Edits to a nanobody against a fibronectin type-III domain

The target is a fibronectin type-III domain-containing protein from Eurotatoria: MKILDTPEGPLGISEIKPDSCVLTWKPPKNDGGSPISNYIIEKFDTKKGDWQKVSSFCRVPFYEVTGLNEGSEYKFRVSAENIYGQSTPLECEKPIIAKHPFSMFN
The starting binder is a nanobody, numbered sequentially along the chain: QVQLVESGGGLVQAGGSLRLSCAASRSIFKEYLIGWYRQAPGKQRELVADIISQGSPYYADSVKGRFTIARDNAKNTAYLQMNSLKPEDTAVYYCNALSYIGKILRLWGQGTQVTVSS

Backbone model:
Amino acid sequence: MKILDTPEGPLGISEIKPDSCVLTWKPPKNDGGSPISNYIIEKFDTKKGDWQKVSSFCRVPFYEVTGLNEGSEYKFRVSAENIYGQSTPLECEKPIIAKHPFSMFN
Amino acid sequence: QVQLVESGGGLVQAGGSLRLSCAASRSIFKEYLIGWYRQAPGKQRELVADIISQGSPYYADSVKGRFTIARDNAKNTAYLQMNSLKPEDTAVYYCNALSYIGKILRLWGQGTQVTVSS
């Protein structure tokens, strides 16, 4: 039994808005002998302290996260999953703040 | 713009088989998640099956073991083989392509009617 590799980084975060953002990554280099079934997406509100599942069924190496709270700071991580289990997660390098992209002050 | 055209729908008796085709106007399949959705009257559109180049095919529980999704990149065509059809499989079936490399783009076909009689 071989362990599925972590998704390839970096975990990109783009199109940051007050209530959403887009995550992108690359598939793992090694699937451990069974094709990838899905990705698992989790978010972490840095003031609340717990990882929360955003999706446990993502079929592609990108995801639009919705339902973010404006002004809140988030981290994200992505794991790959196949029939043998779940990989260790790929985390973003630094948090983002859910806000309008053209904030000129502060 | 890429166009998706479904074919292969029709009327079939319960227990029968149909093979749906989704032809793309250009070579896109290795760069897209290709899926089949269906919508019965009065119901929401639901995912039936999808296929991606670096992963296992997906099947909804209601069709596992009966339906098979496949692709032929040389012909720019995806297929849904539907065996052991049941009346509850009656719906309009839509081909869908989702680009995940570069710009995110979702494309729908026009749909093909599948009717399964008792």
Every complex described here is a computed model, and every verdict on binding is a prediction drawn from such models, not a laboratory measurement.

The first step makes one edit, Y100L, in the binder's CDR3 loop. In the starting design, Y100 lies against V60, P61 and F62 of the target. What happens when this large aromatic ring gives way to a smaller, purely greasy side chain?

Prediction: the edited binder scores above the starting design, so L100 is carried forward and this becomes the working design. L100 keeps only F62, while the binder's I104 gains contact with V22 and I52 loses V60. Leucine is smaller than tyrosine and has no hydroxyl, which may let the neighboring I104 sit closer to the target's greasy surface.

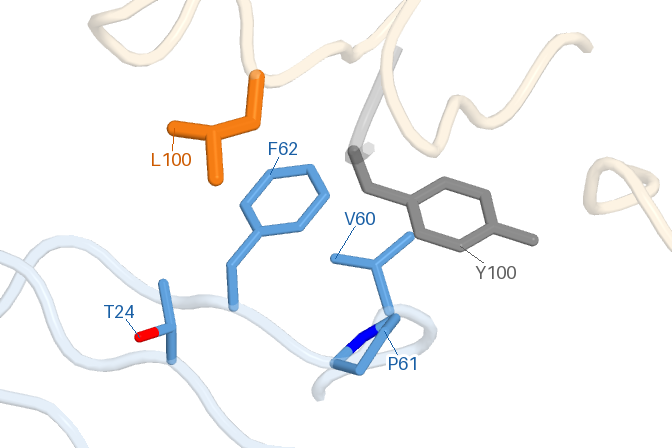
Close-up of Y100L, with the old side chain in gray, the new one in orange, and the target's T24, V60, P61 and F62 in blue. Only one of the repeated predictions is pictured each time, with dashes for its possible hydrogen bonds; only those that persist from model to model count as bonds in the text.

Now take three edits together: P57A in CDR2, with S99T and L100V in CDR3. In the working design, P57 grazes the target's R59, S99 grazes F62, and L100 rests fully against F62. Each replacement is modest in size. Does the trio help or hurt?

Prediction: it scores far below the working design, which stays as it was. The model no longer settles on a trustworthy arrangement, so there are no new contacts to read. Valine is shorter than leucine and may fill the space over F62 less well, but the three edits came together and the blame can't be assigned.

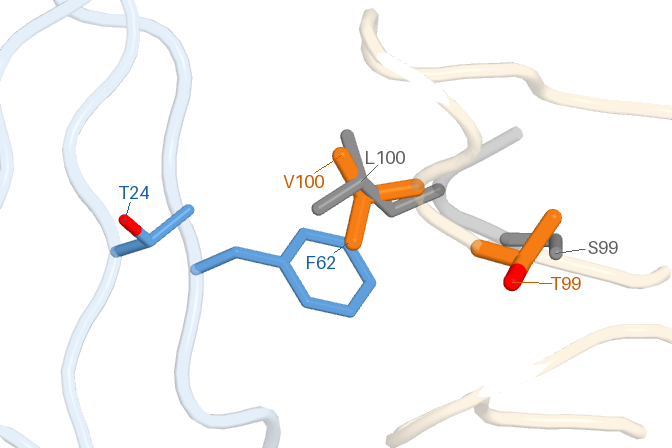
Close-up of L100V and S99T, with the target's T24 and F62.

The next step stays in CDR2: D50E, S56G and Y58I. D50 forms a salt bridge with the target's R59, S56 makes a hydrogen bond to R59 through its backbone, and Y58 touches R59 lightly. Glutamate keeps the negative charge of aspartate but is one carbon longer. Is keeping the charge enough?

Prediction: the triple edit scores far below the working design and is dropped. Again the model gives no dependable placement. All three residues meet R59, so the edits may disturb one shared contact, with glycine's extra flexibility a possible contributor. Which edit matters most can't be told.

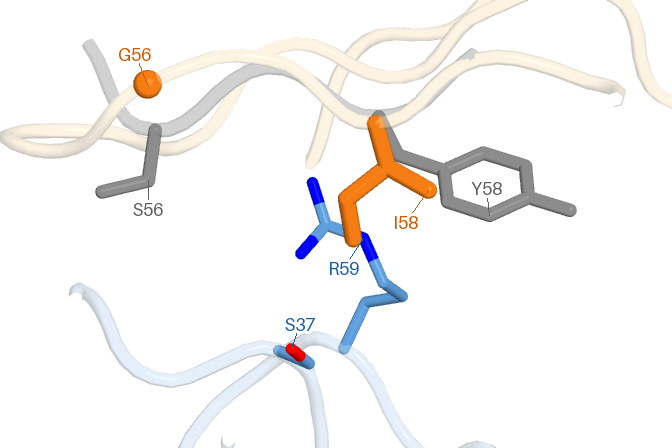
Close-up of S56G and Y58I, with the variant laid onto the earlier design's pose and the target's S37 and R59 drawn.

What if aromatic rings are added instead? This step combines Y58F, S99Y and L100Y. In the working design, Y58 brushes R59, S99 brushes F62, and L100 lies against F62. Note that L100Y restores the residue the starting design had at that position, now with different neighbors.

Prediction: the combination scores above the working design, and F58, Y99 and Y100 are all carried forward. Y100 now reaches V22 and T24 as well as F62, while F58 and Y99 still make only light contact with R59 and F62. The broad tyrosine ring probably covers more of this surface than leucine did. Since L100 did better than Y100 in the starting design, the value of a residue here seems to depend on its surroundings.

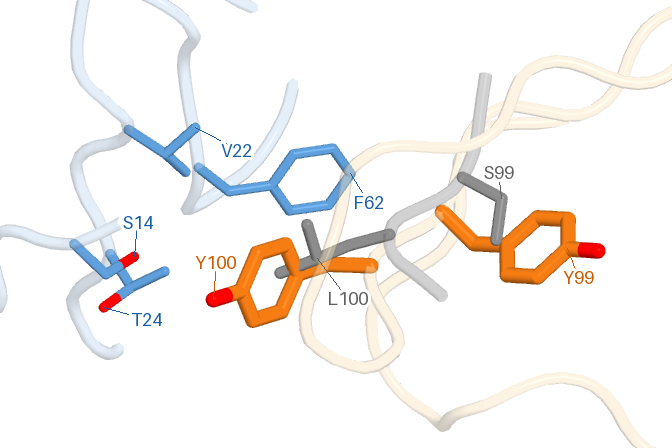
Close-up of L100Y and S99Y, with the target's S14, V22, T24 and F62.

Consider three edits among small and greasy residues: I51V in CDR2, and G102I and I104V in CDR3. I51 lightly touches R59, G102 lightly touches the target's E15, and I104 is well buried against V22, F62, Y63 and E64. Two of the edits remove a single carbon; the third adds a bulky side chain where there was none. How does the set fare?

Prediction: far below the working design, which is kept. No reliable pose emerges. Isoleucine is much larger than glycine, so G102I may crowd the loop, though the trimmed I104 could also matter and the step doesn't separate them.

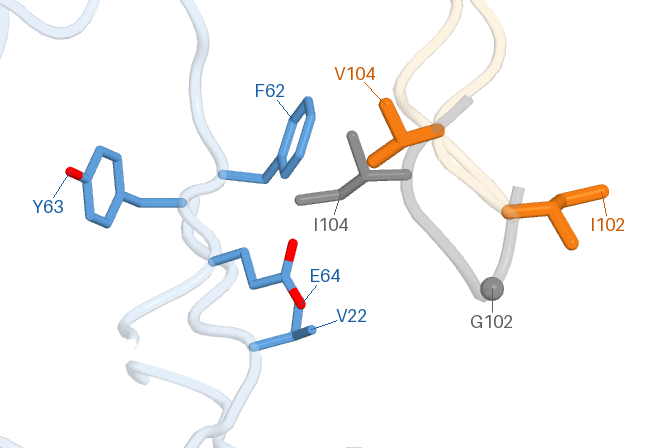
Close-up of I104V and G102I, with the target's V22, F62, Y63 and E64.

Here is a pair in CDR2: D50G and P57Y. D50 holds its salt bridge with R59, and P57 grazes the same arginine. One edit removes a charge, and the other offers R59 an aromatic ring. Can the ring make up for the charge?

Prediction: no, the pair scores far below the working design, and neither edit is kept. The model has no confident placement to examine. Glycine has no side chain with which to answer the positive charge of R59, which is a likely part of the loss, although P57Y may share in it.

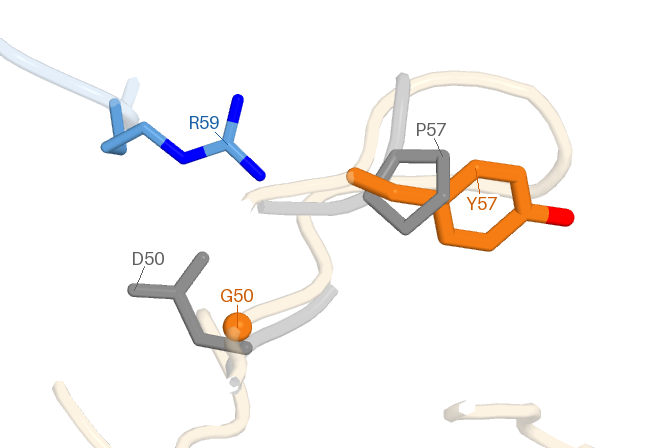
Close-up of D50G and P57Y, with the variant laid onto the earlier design's pose and the target's R59 drawn.

In this step F58Y restores a hydroxyl in CDR2, while Y99R and R106D change charges in CDR3. F58 touches R59 lightly, Y99 touches F62 lightly, and R106 has no steady contact with the target. Would you expect much to change?

Prediction: the triple edit scores far below the working design, which stays in place. Yet some contacts grow: Y58 now lies against F57 and R59, and Y100 gains V60 and P61. Others vanish: Y100 leaves T24, the binder's E31 leaves P61, and Q54 leaves P27. The contacts alone don't explain so large a drop, though two changes of charge in one loop may unsettle it.

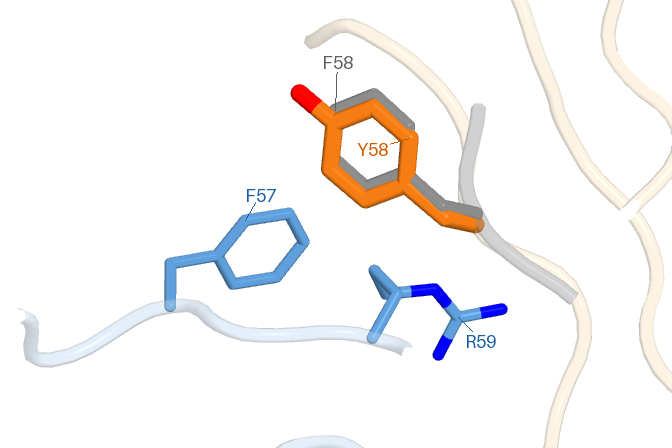
Close-up of F58Y, with the target's F57 and R59.

A single edit comes next: S56T in CDR2. The backbone of S56 pairs with the backbone of the target's I36 and also hydrogen-bonds to R59. Threonine keeps the hydroxyl and adds one methyl group. Does so small an addition matter?

Prediction: yes, T56 scores below the working design, and S56 stays. The backbone bond to R59 survives, but the pairing with I36 is gone. Threonine's extra bulk may be hard to fit where the two backbones come close. Because nothing else changed, this loss belongs to S56T itself.

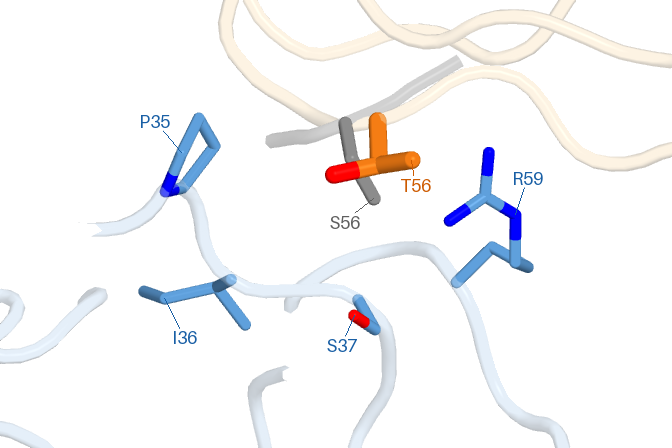
Close-up of S56T, with the target's P35, I36, S37 and R59.

Three edits now alter size and charge: G55F in CDR2, and Y99F and Y100R in CDR3. G55 grazes P35 and I36, Y99 grazes F62, and Y100 rests against V22, T24 and F62. Will a new ring beside I36 outweigh an arginine in place of Y100?

Prediction: the result scores below the working design, and all three edits are dropped. F55 does gain a firm contact with I36, but the backbone pairing between S56 and I36 is lost. R100 keeps T24 and F62 and gives up V22. A charged arginine is probably a poorer partner than tyrosine for the greasy V22, but the edits can't be judged separately.

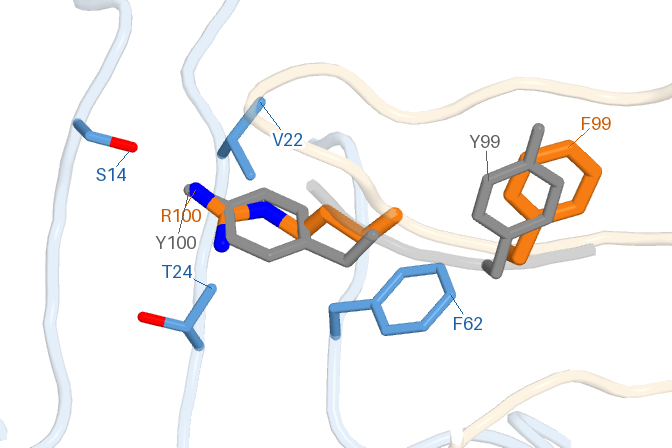
Close-up of Y100R and Y99F, with the target's S14, V22, T24 and F62.

Next come L98F, Y100S and G102D, all in CDR3. L98 lies against V60 and F62, Y100 covers V22, T24 and F62, and G102 lightly touches E15. A ring is added at one position and removed at another. Where does the balance fall?

Prediction: far below the working design, which is unchanged. F98 holds both of its contacts, but S100 keeps only F62, D102 loses touch with the target, and I104 leaves Y63. Serine is small and polar, so it likely leaves much of the greasy patch uncovered.

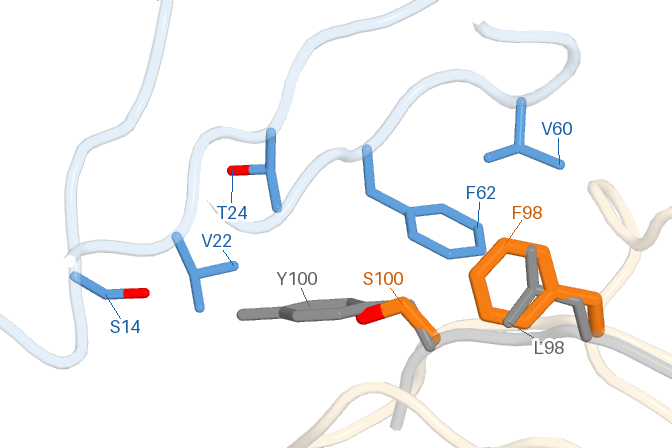
Close-up of Y100S and L98F, with the target's S14, V22, T24, V60 and F62.

This step pairs E31R in CDR1 with L98M in CDR3. E31 rests against P61, and L98 rests against V60 and F62. The first edit reverses a charge; the second swaps one greasy side chain for a more flexible one. What would you guess?

Prediction: the pair scores below the working design, so E31 and L98 remain. M98 keeps both of its contacts, and the side chain of S56 gains a hydrogen bond to the backbone of I36. R31, however, leaves P61 and only skims W25, K26 and F62. Arginine and K26 are both positive, so repulsion between them may contribute.

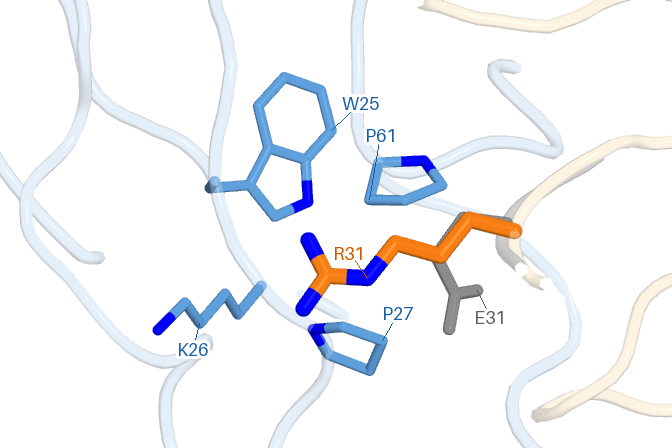
Close-up of E31R, with the target's W25, K26, P27 and P61.

Here is another lone edit: L33I in CDR1. L33 sits against R59 and V60. Isoleucine has exactly the same atoms as leucine, only branched closer to the backbone. Could that be a neutral swap?

Prediction: it scores far below the working design, and L33 is kept. With no dependable pose, there are no new contacts to compare. The shift in branching may spoil the fit against R59 and V60, though that alone hardly accounts for so large a fall. The loss is due to this edit, as it was made alone.

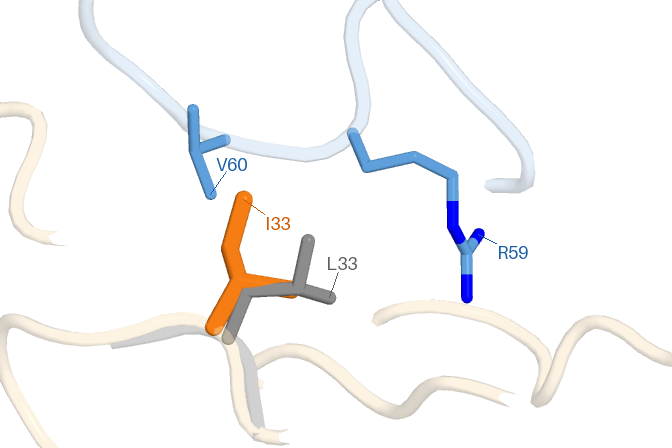
Close-up of L33I, with the variant laid onto the earlier design's pose and the target's R59 and V60 drawn.

Now one edit in each binding loop: E31M, P57A and K103Y. E31 lies against P61, P57 brushes R59, and K103 brushes E15. Does exchanging two charged residues for greasier ones suit this target?

Prediction: the set scores below the working design and is not adopted. M31 has no steady contact, and L98 loses F62, while the binder's Y32 moves onto V60, P61 and F62. A57 and Y103 touch what their predecessors touched. K103Y removes a positive charge near the negative E15, which may cost a little, but the cause remains open.

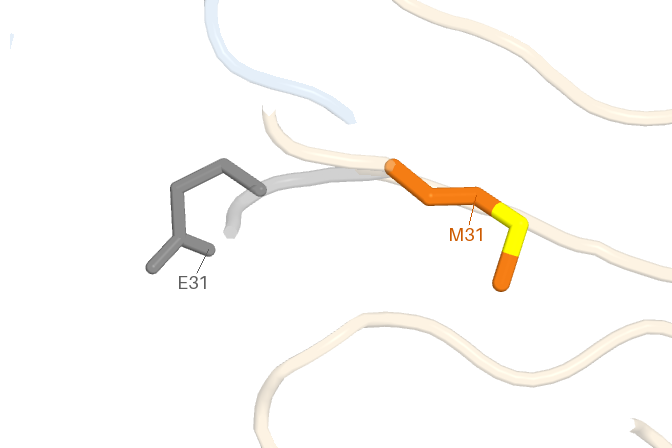
Close-up of E31M, with the old binder laid onto the new pose and no target residue close enough to be drawn.

The following step joins D50Q and Q54L in CDR2 with Y100M in CDR3. D50 bridges to R59, Q54 lies against P27, and Y100 covers V22, T24 and F62. Glutamine is polar but uncharged. Can it stand in for aspartate while two greasy side chains arrive elsewhere?

Prediction: the trio scores far below the working design, and none of it is carried forward. The model finds no pose worth trusting. Glutamine can't form a salt bridge with R59, a probable part of the loss, but Q54L and Y100M may add to it.

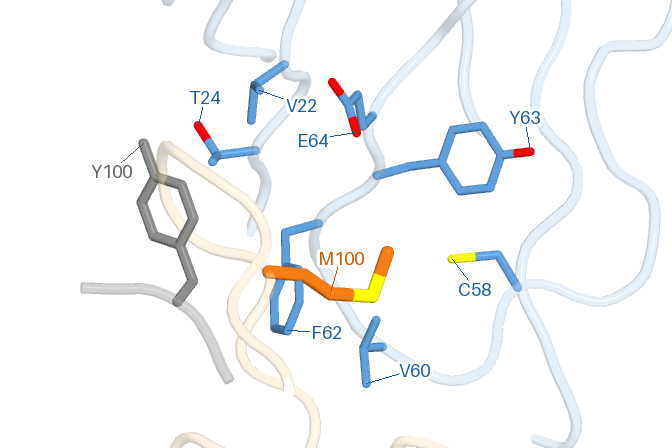
Close-up of Y100M, with the variant laid onto the earlier design's pose and the target's V22, T24, C58, V60, F62, Y63 and E64 drawn.

Next, F58Y returns alongside Y99V and K103R. F58 and Y99 lightly touch R59 and F62, and K103 lightly touches E15. The charge at 103 is kept, and the ring at 99 is lost. Better, worse or level?

Prediction: this version scores below the working design, which holds its place. Y58, V99 and R103 all touch the same target residues as before, and S56 even gains contact with P35. The contacts therefore don't explain the drop.

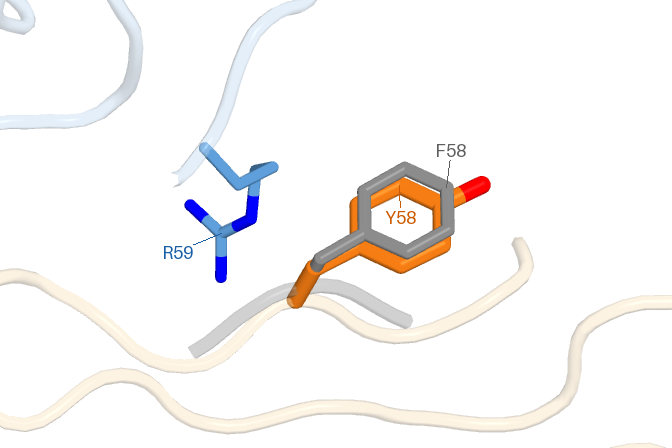
Close-up of F58Y, with the target's R59.

One more pair: I52S in CDR2 and L105Y in CDR3. I52 lies against V60, while L105 has no steady contact with the target. A greasy contact is exchanged for a small polar residue, and a ring appears away from the interface. What follows?

Prediction: the pair scores above the working design, and both S52 and Y105 are carried forward. S52 only grazes R59, and Y105 still has no steady contact. The side chain of S56 now bonds to the backbone of I36 in place of the earlier backbone pairing, while E31 loses P61 and I104 loses Y63. On balance the contacts don't explain the gain; it may come from within the binder itself.

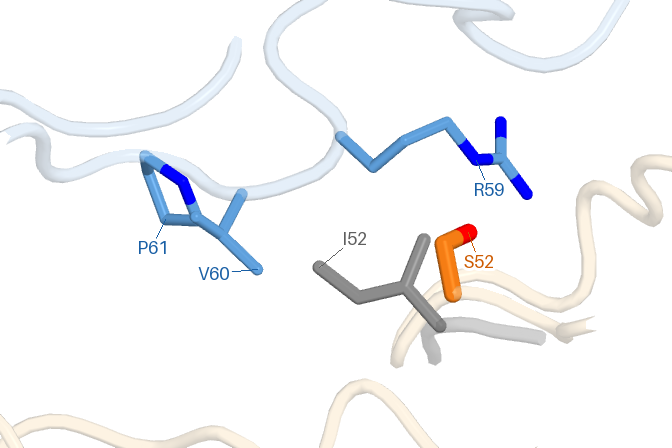
Close-up of I52S, with the target's R59, V60 and P61.

This last working design is the best overall, and it is predicted to score far above the starting design, with only moderate confidence in its modelled interface. It differs from the start by I52S, Y58F, S99Y and L105Y: QVQLVESGGGLVQAGGSLRLSCAASRSIFKEYLIGWYRQAPGKQRELVADISSQGSPFYADSVKGRFTIARDNAKNTAYLQMNSLKPEDTAVYYCNALYYIGKIYRLWGQGTQVTVSS

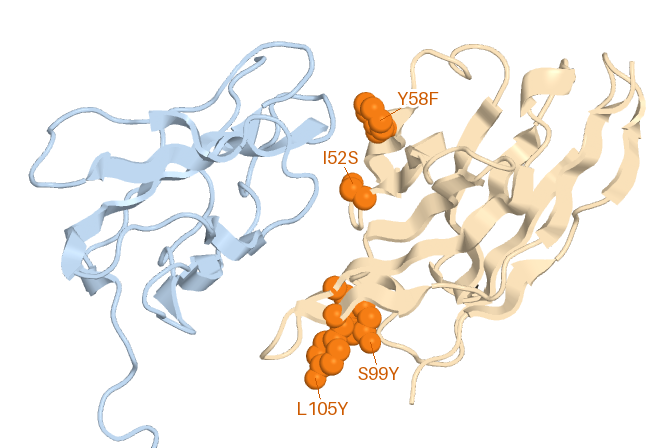
The whole final complex, with the target in pale blue, the binder in pale orange, and the side chains that differ from the start as orange spheres.

What does this target want from a binder? The predictions favor a greasy CDR3 surface over V22, V60 and F62, with L98, Y100 and I104 carrying it. At 100, a broad greasy or aromatic side chain looks best: leucine and tyrosine each did well in their own setting, while steps bringing valine, arginine, serine or methionine all fell. At 98 and 104, the existing leucine and isoleucine are the safest choices, though their replacements were tried only in company.

Around R59, the predictions favor a negative charge held at the right distance. Every step that replaced D50, even with glutamate, fell far, but always with other edits. L33 is a firmer lesson, since isoleucine alone brought a large loss. S56 is also well supported: threonine alone scored lower, and a small residue there appears to suit the contacts with I36 and R59. Phenylalanine at 58 is favored over tyrosine, and tyrosine at 99 over the alternatives tried, but neither was tested alone.

The predictions advise against bulk or negative charge at G102, and against disturbing E31 or P57 without a reason, with the same doubt about shared edits. The gain from S52 and Y105 belongs to the pair, and is a reminder that visible contacts don't tell the whole story.